The target was a peptidylprolyl isomerase from Cyanobacteriota.

Target sequence: MAHLLIGNQIITEAKIPHLLAGFQMLPQLCRLLVIETAIAPFELTPSEKECVIEQFYQNNQLTTPQARAKALEHYSMSLEQLEAVAMRELKIEKLKQATWGTKLESYFLQCKSQLDKVIYSLIRTKDAEIAQELYFRIKAGEQTFAECASVYSQGAEAQTQGMLGPVPMTQPHSAIAQKLAISQPGQLWPPMKLDEWFVIVRLEKLIPAQLDDAMRSTLLNHLFETWLAEEISKAQLTIHEEESGREGVRECEISHPPTLPHSHTPSSLALVTR

Starting minibinder sequence: SLRERIRRYEEDYTRDIDTLREEAEDLAREVGLEGEPVRDFREAYRRLRRRGRYSYEELYELRRQFRQVLRAALRAQ

Folding the sequences together gives this model.
Amino acid sequence: MAHLLIGNQIITEAKIPHLLAGFQMLPQLCRLLVIETAIAPFELTPSEKECVIEQFYQNNQLTTPQARAKALEHYSMSLEQLEAVAMRELKIEKLKQATWGTKLESYFLQCKSQLDKVIYSLIRTKDAEIAQELYFRIKAGEQTFAECASVYSQGAEAQTQGMLGPVPMTQPHSAIAQKLAISQPGQLWPPMKLDEWFVIVRLEKLIPAQLDDAMRSTLLNHLFETWLAEEISKAQLTIHEEESGREGVRECEISHPPTLPHSHTPSSLALVTR
Amino acid sequence: SLRERIRRYEEDYTRDIDTLREEAEDLAREVGLEGEPVRDFREAYRRLRRRGRYSYEELYELRRQFRQVLRAALRAQ
Repeated sequence: MAHLLIGNQIITEAKIPHLLAGFQMLPQLCRLLVIETAIAPFELTPSEKECVIEQFYQNNQLTTPQARAKALEHYSMSLEQLEAVAMRELKIEKLKQATWGTKLESYFLQCKSQLDKVIYSLIRTKDAEIAQELYFRIKAGEQTFAECASVYSQGAEAQTQGMLGPVPMTQPHSAIAQKLAISQPGQLWPPMKLDEWFVIVRLEKLIPAQLDDAMRSTLLNHLFETWLAEEISKAQLTIHEEESGREGVRECEISHPPTLPHSHTPSSLALVTR
Repeated sequence: SLRERIRRYEEDYTRDIDTLREEAEDLAREVGLEGEPVRDFREAYRRLRRRGRYSYEELYELRRQFRQVLRAALRAQ
């Protein structure tokens, strides 16, 4: 029979799920339980364990036995639990590599148009006649785009002479991104209506995405977080009460055990938010 | 002053073609302008006025010719 002691307070086992729910801690617990189940098959070698545990101690100011003892007391952890915390990140990385590592190139190619970055120039105004006048001034070379943007643009980009980026192609409004995607550098487009705005755009530079180490890490994390969000949703964490003296005993359990993703990749880079 | 009026015209490009004509004729009279900037503006204005409608590009071109009249007026100072 487990309970918590907080000063003179005794918190019984039966109250704990309700306290976690009332303090909005259950979603975080669900996330961690899903992760722990998924990483359990990934064993570290003795060398890997020693390395990540030592790194964890250094990063958290736990390099002395006294500091570690204080941390164990503070968190009410065993040494084994503290070491599990230290190893978790590497096990997550092993999970990411085992699950998506070999699929990463094809996933990158599938998403490349969304990963490319652009530097572009923008003018926006609510007045169609102003937009048309500025377009022809720029087209004829009477004024530069930068001059027109600084004076006449009604958005924050006026402060940067209309220049925006580098940003991913997913950041601009979809209509702007569509024009930029088919642009040559320096190509000036006629004003287009965009909600209440008339906008003038010009691609300044396209920066193609590359599948380097940083991009690999970013894509692995996106795939992991997307998978994790789906598993958390399927888990359907609920609180079940055991009723003494009645028939039927209900258990608190995850309704659908987490599964490793098979061949499933998202069709877009819609990122999982925390 | 002429310089201040020119600054105002460069900042306000919503004026219609009839307002532009009035301002151009006032400036030409004021500083005694003759020649191609004024003649070109007058010809472009008459073309647009006679038709009664015009594109944004045609309006821009008239405004650009008006700005040439303004520059000629400054040079005449």

All structures and binding outcomes described here were computed, and none was measured in an experiment.

With R64H and R67M, the first mutant was predicted to grip the target less well than the starting design. In the parent sequence, binder R67 on helix 4 formed salt bridges with target E133 and E142, despite lying near the like charge of target R137, while binder R64 only grazed E142. Methionine is uncharged and histidine mostly so, and the mutant could not be placed on the target with confidence. Lost charge pairing was a plausible cause, although the effects of the two mutations could not be separated.

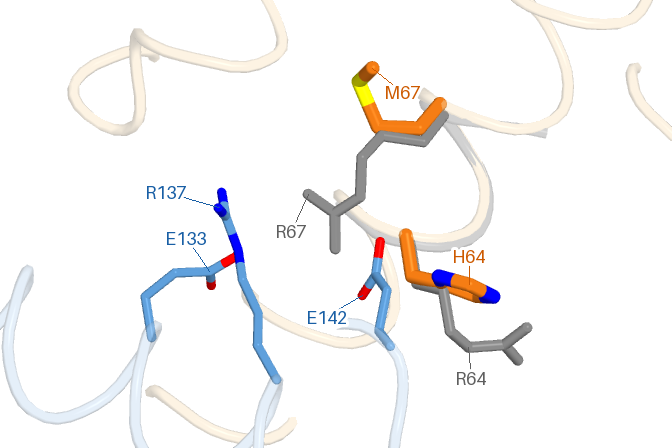
R64H and R67M are shown with target E133, R137 and E142, with old side chains in gray, new ones in orange and target residues in blue. Here and below, any dashes link polar atoms that lie close in one sampled model; only those that persist from model to model count as bonds in the text.

E57M with R67Y, set against the unchanged parent sequence, gave weaker predicted binding. Binder E57, also on helix 4, had rested against the ring of target F136, and R67 had paired with target E133 and E142. No reliable pose emerged for the mutant. Tyrosine can donate a hydrogen bond to a carboxylate but cannot balance its charge, which may have mattered, though the mutation at position 57 could also have contributed.

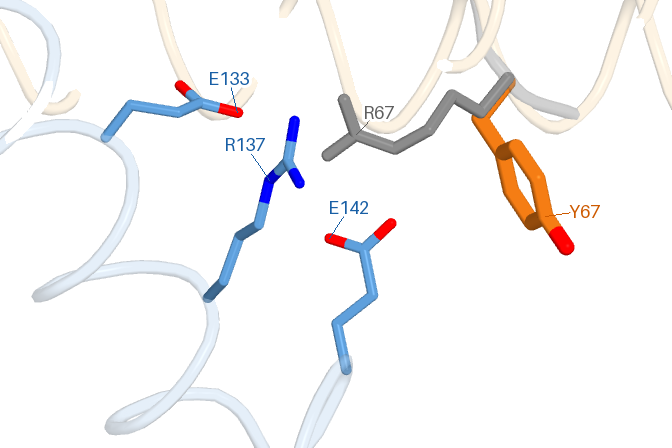
R67Y is shown with target E133, R137 and E142.

Carrying Y56M and R67H, the next mutant was predicted to be a weaker binder than the parent sequence. The ring of binder Y56, on helix 4, had lain against target E129 and Q132. With a flexible chain in its place and a shorter, largely neutral residue at position 67, the binding geometry became uncertain. Every replacement of R67 so far had accompanied a setback, which suggested a need for its charge, but each had come with a second mutation.

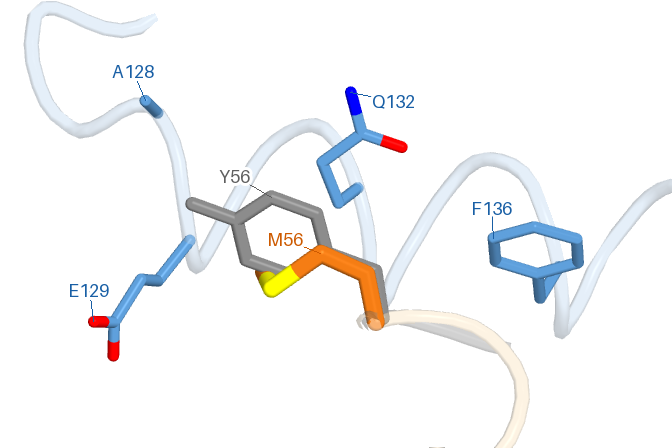
Y56M is shown with target A128, E129, Q132 and F136.

In the presence of Y13R, computed binding appeared essentially unaffected. Binder Y13 sat in a loop and leaned on target I130 and E133. Arginine kept the contact with I130, lay against target E129 and formed a salt bridge with target D127. The new interactions apparently did no more than offset the old ones, a reminder that a salt bridge must repay the cost of drawing charged groups out of water. The mutation was not kept.

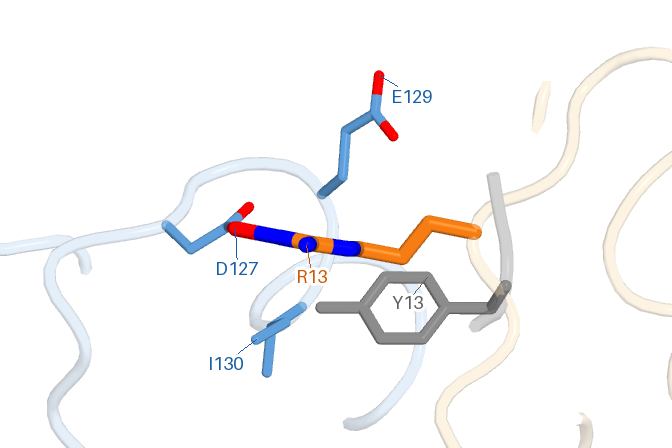
Y13R is shown with target D127, E129 and I130.

For R15K with Q65L, the model indicated improved binding to the target. Neither binder position, 15 in the loop or 65 on helix 4, made a lasting contact with the target before or after mutation. Elsewhere, binder R63 added a salt bridge with target E129 to its existing pairing with E133. An indirect effect was possible, since leucine favors helices and might have steadied helix 4, but the contacts did not reveal which mutation was responsible or how. This mutant became the parent sequence.

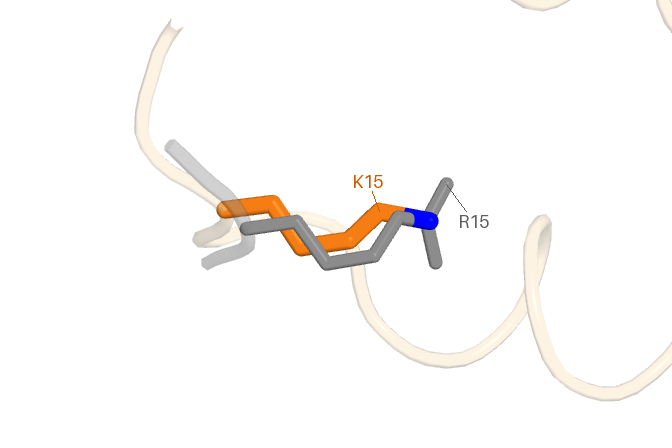
R15K is shown on the binder, with no target residue near enough to be drawn.

With E57H, the binder was predicted to grip the target far less well than the new parent sequence. Binder E57 had lain against target F136 without forming a salt bridge, so an aromatic replacement might have seemed compatible, yet the histidine mutant had no dependable placement. The reach of glutamate or its negative charge may have mattered more than the simple packing contact implied.

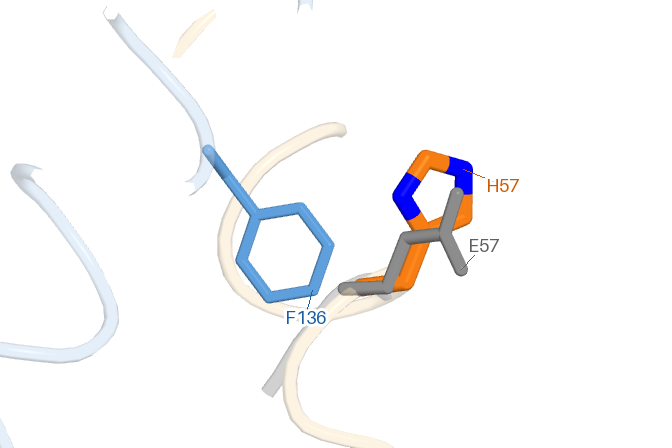
E57H is shown with target F136.

Y56F with Y60N, compared with the parent sequence, was much weaker in the predictions. Binder Y60 on helix 4 had nestled among target F136, R137, A140 and E142 and made a hydrogen bond to E142. Asparagine can also form hydrogen bonds, but it is much shorter and offers no broad ring face. Phenylalanine at position 56 retained the ring that had met target E129 and Q132, losing only the hydroxyl. Y60N therefore seemed the likelier reason that no clear pose was found, although neither mutation was tested alone.

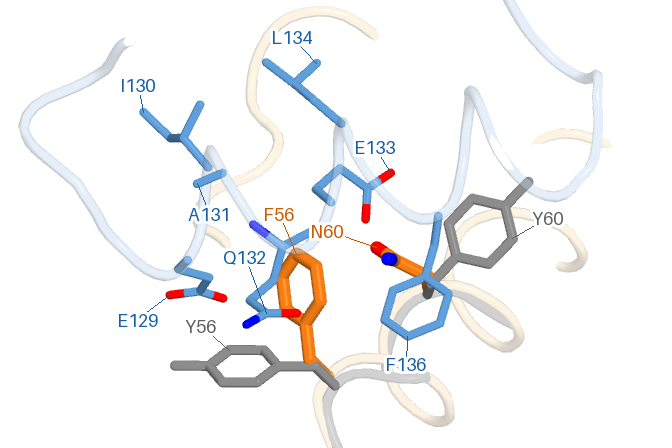
Y56F and Y60N are shown with target residues E129 through L134 and F136.

Carrying L59I, the mutant was expected to be a far weaker binder than the parent sequence. Binder L59, on helix 4, had made only glancing contact with target E129, yet exchanging it for its isomer left the complex poorly defined. That contact did not explain so large an effect. Isoleucine branches next to the backbone and may have disturbed the helix or its packing within the binder.

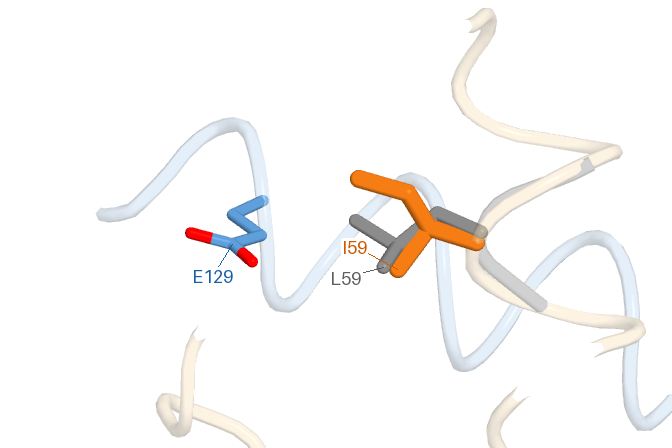
L59I is shown with target E129.

In the presence of E43R, modelled binding appeared greatly diminished. Binder E43 lay on helix 3 and had no persistent contact with the target, and the mutant yielded no trustworthy pose. The interface contacts offered no explanation, though reversing a charge could have upset interactions within the binder itself.

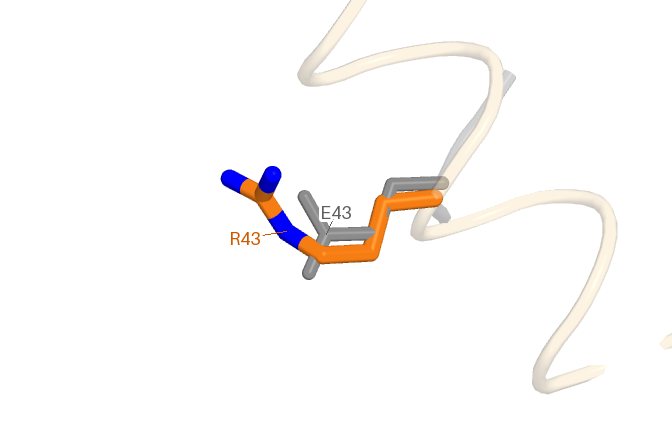
E43R is shown on the binder, with no target residue close enough to appear.

The calculation for Y56E with Y60L indicated severely impaired binding. The binder's tyrosines had together covered a stretch of the target running from E129 and Q132 to A140 and E142, and without them the binder had no well-defined position. Glutamate at position 56 would have brought a negative charge near target E129, while leucine at position 60 could not have made the hydrogen bond to E142. Either change, or the loss of flat aromatic surface, could have accounted for the result.

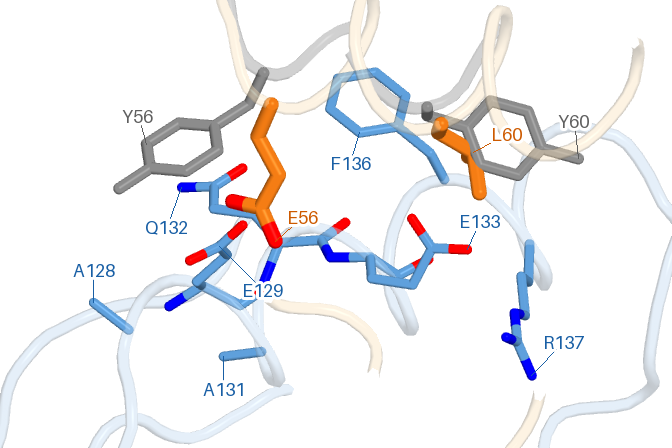
Y56E and Y60L are shown with target residues including E129, Q132, E133, F136 and R137.

With E57K and R64Y, the binder's predicted grip on the target was far poorer. Binder E57 had contacted target F136, and R64 had just reached target E142, whereas the mutant could not be reliably positioned. Lysine retained a long aliphatic stem but reversed the charge at position 57, and tyrosine removed a positive charge beside an acidic part of the target. Both were plausible liabilities.

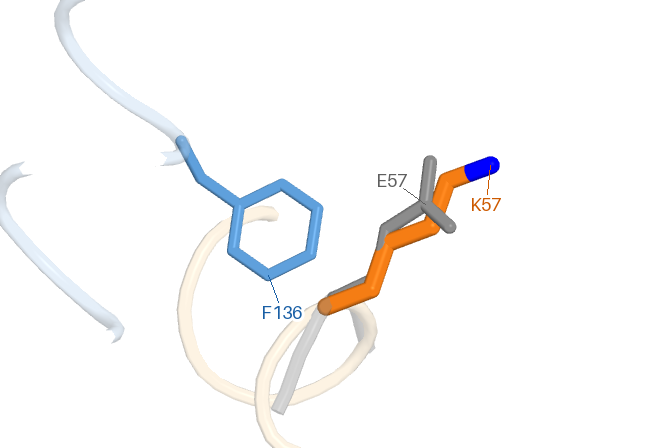
E57K is shown with target F136.

R63W, relative to the parent sequence, gave much weaker computed binding. From helix 4, binder R63 had formed salt bridges with target E129 and E133, which lie about a turn apart on a target helix. A guanidinium group on a long, flexible stem is well suited to spanning such carboxylates. Tryptophan is bulky and neutral, which probably explained why no convincing complex was obtained.

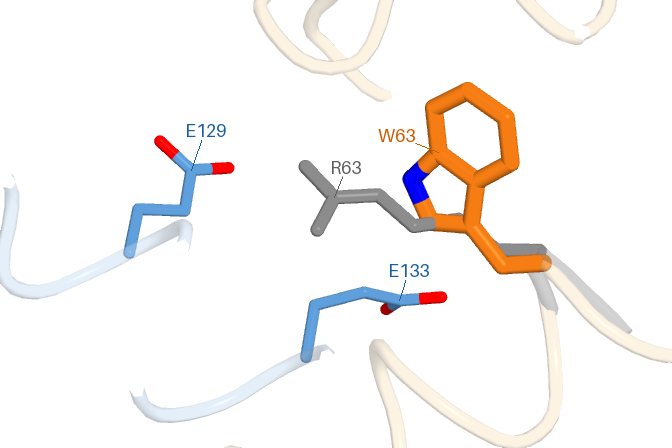
R63W is shown with target E129 and E133.

Carrying E57Q and L59A, the mutant was predicted to bind far more weakly than the parent sequence. Glutamine preserved roughly the shape that binder E57 had presented to target F136 but removed its charge, and alanine cut back the leucine that had brushed target E129. The resulting pose was uncertain. Both positions had already proved sensitive to single mutations, so the loss could not be assigned to either.

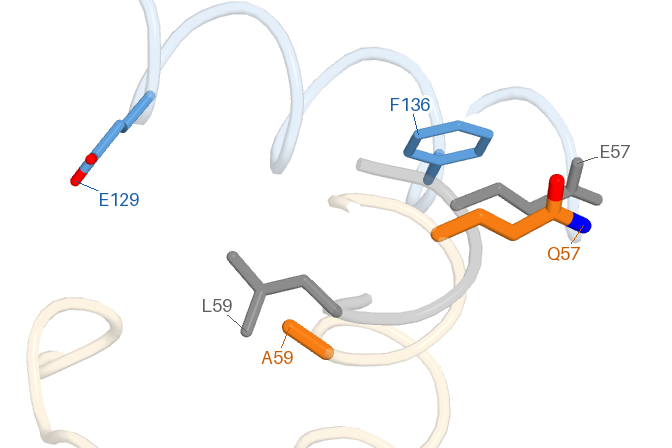
E57Q and L59A are shown with target E129 and F136.

In the presence of R64H alone, predicted binding appeared sharply diminished. Binder R64 had only skimmed target E142, yet no secure placement survived its replacement. Its charge may have complemented the acidic target surface over a distance, without close contact. The result also cautioned against blaming the first mutant's decline entirely on R67M, although the parent sequence had changed in between.

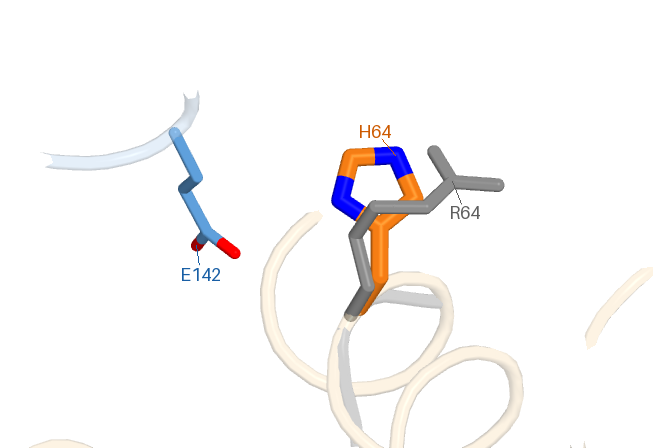
R64H is shown with target E142.

For R63Y, the model returned heavily impaired binding. Tyrosine could not reproduce the salt bridges from binder R63 to target E129 and E133, and the mutant's position on the target was unresolved. Since tryptophan had fared similarly, a neutral aromatic hydrogen-bond donor seemed a poor substitute for a flexible cation at this site.

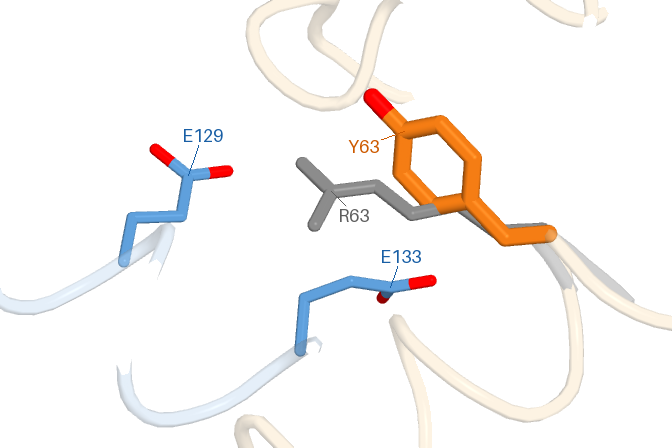
R63Y is shown with target E129 and E133.

With E10M and Y13P, the binder was predicted to grip the target better. In the parent sequence at this stage, binder Y13 lay against target I130, E133, R137 and Y152, and proline kept only the contact with Y152. On helix 1, binder E10 had made no sustained contact, whereas methionine lightly touched target Y152. The contacts alone did not explain the gain. Proline may have restrained the loop in a useful shape, or methionine may have been a better neighbor for the aromatic ring than glutamate. Both mutations passed into the parent sequence.

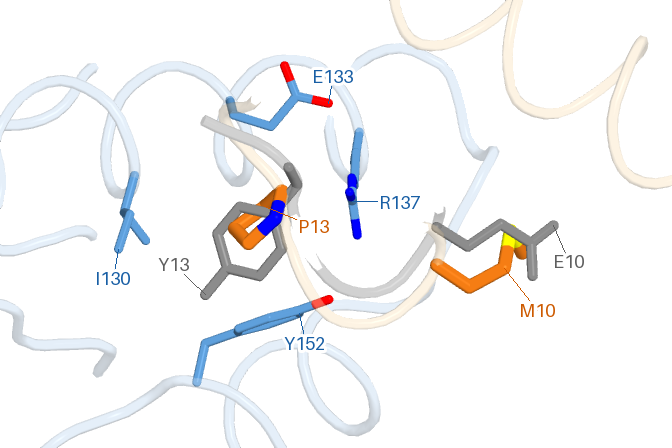
E10M and Y13P are shown with target I130, E133, R137 and Y152.

P13I, set against that parent sequence, gave stronger predicted binding. Where binder P13 had met only target Y152, isoleucine also lay against target E133, L134 and R137. Its branched hydrocarbon side chain probably suited the nonpolar surface formed by L134, the ring of Y152 and the aliphatic stems of the charged residues. As the only mutation, it could be credited with the gain, and it was kept.

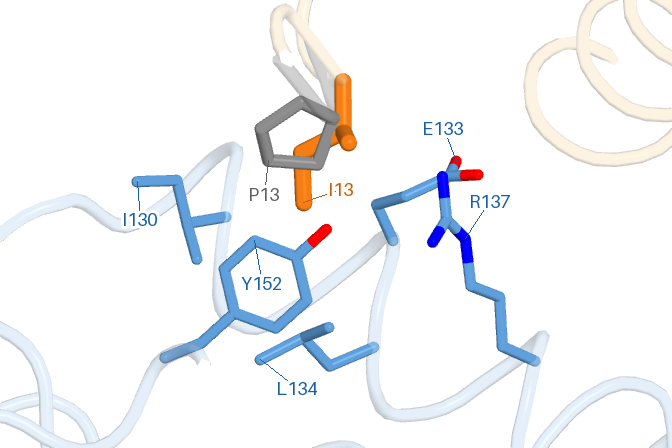
P13I is shown with target I130, E133, L134, R137 and Y152.

This last mutant was the best design overall, differing from the start by E10M, Y13I, R15K and Q65L. Its predicted binding was far better than that of the starting design, and its interface was modelled with confidence.

Final sequence: SLRERIRRYMEDITKDIDTLREEAEDLAREVGLEGEPVRDFREAYRRLRRRGRYSYEELYELRRLFRQVLRAALRAQ

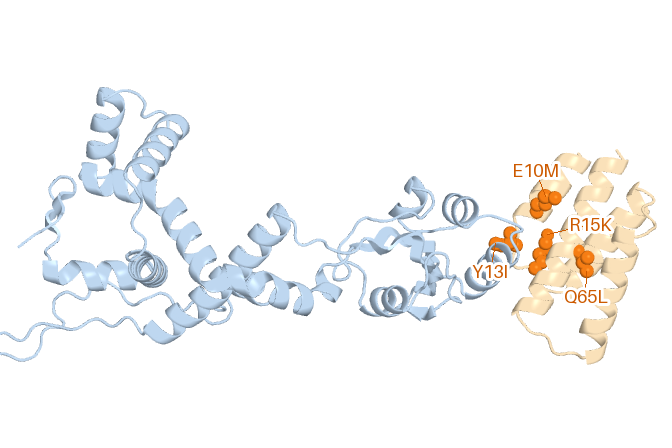
The final complex is shown with the target in pale blue, the binder in pale orange and the side chains that differ from the start as orange spheres.

Taken together, the predictions favored a binder that met the target's glutamates with long, positively charged side chains along helix 4. In the final design, binder R63 paired with target E129 and E133, R67 with E133 and E142, and R71 with E142. Single mutations supported keeping arginine at positions 63 and 64, whereas the evidence for R67 came from double mutants and R71 was never varied. Beside these charges, the favored designs retained aromatic packing, with binder Y56 against target E129, Q132 and F136, and binder Y60 against target F136, R137, A140 and E142, to which it also made a hydrogen bond. They also retained glutamate at position 57, next to target F136.

The binder's loop allowed more variation. There the predictions favored a branched, nonpolar isoleucine at position 13, facing target L134 and Y152, while the unmutated T14 lay against target E129 and I130. They disfavored mutants that replaced the interface arginines with neutral residues, gave up the helix 4 tyrosines or altered E57. They also favored leaving binder E43 and L59 in place, since having little or no contact with the target did not make a position safe to change.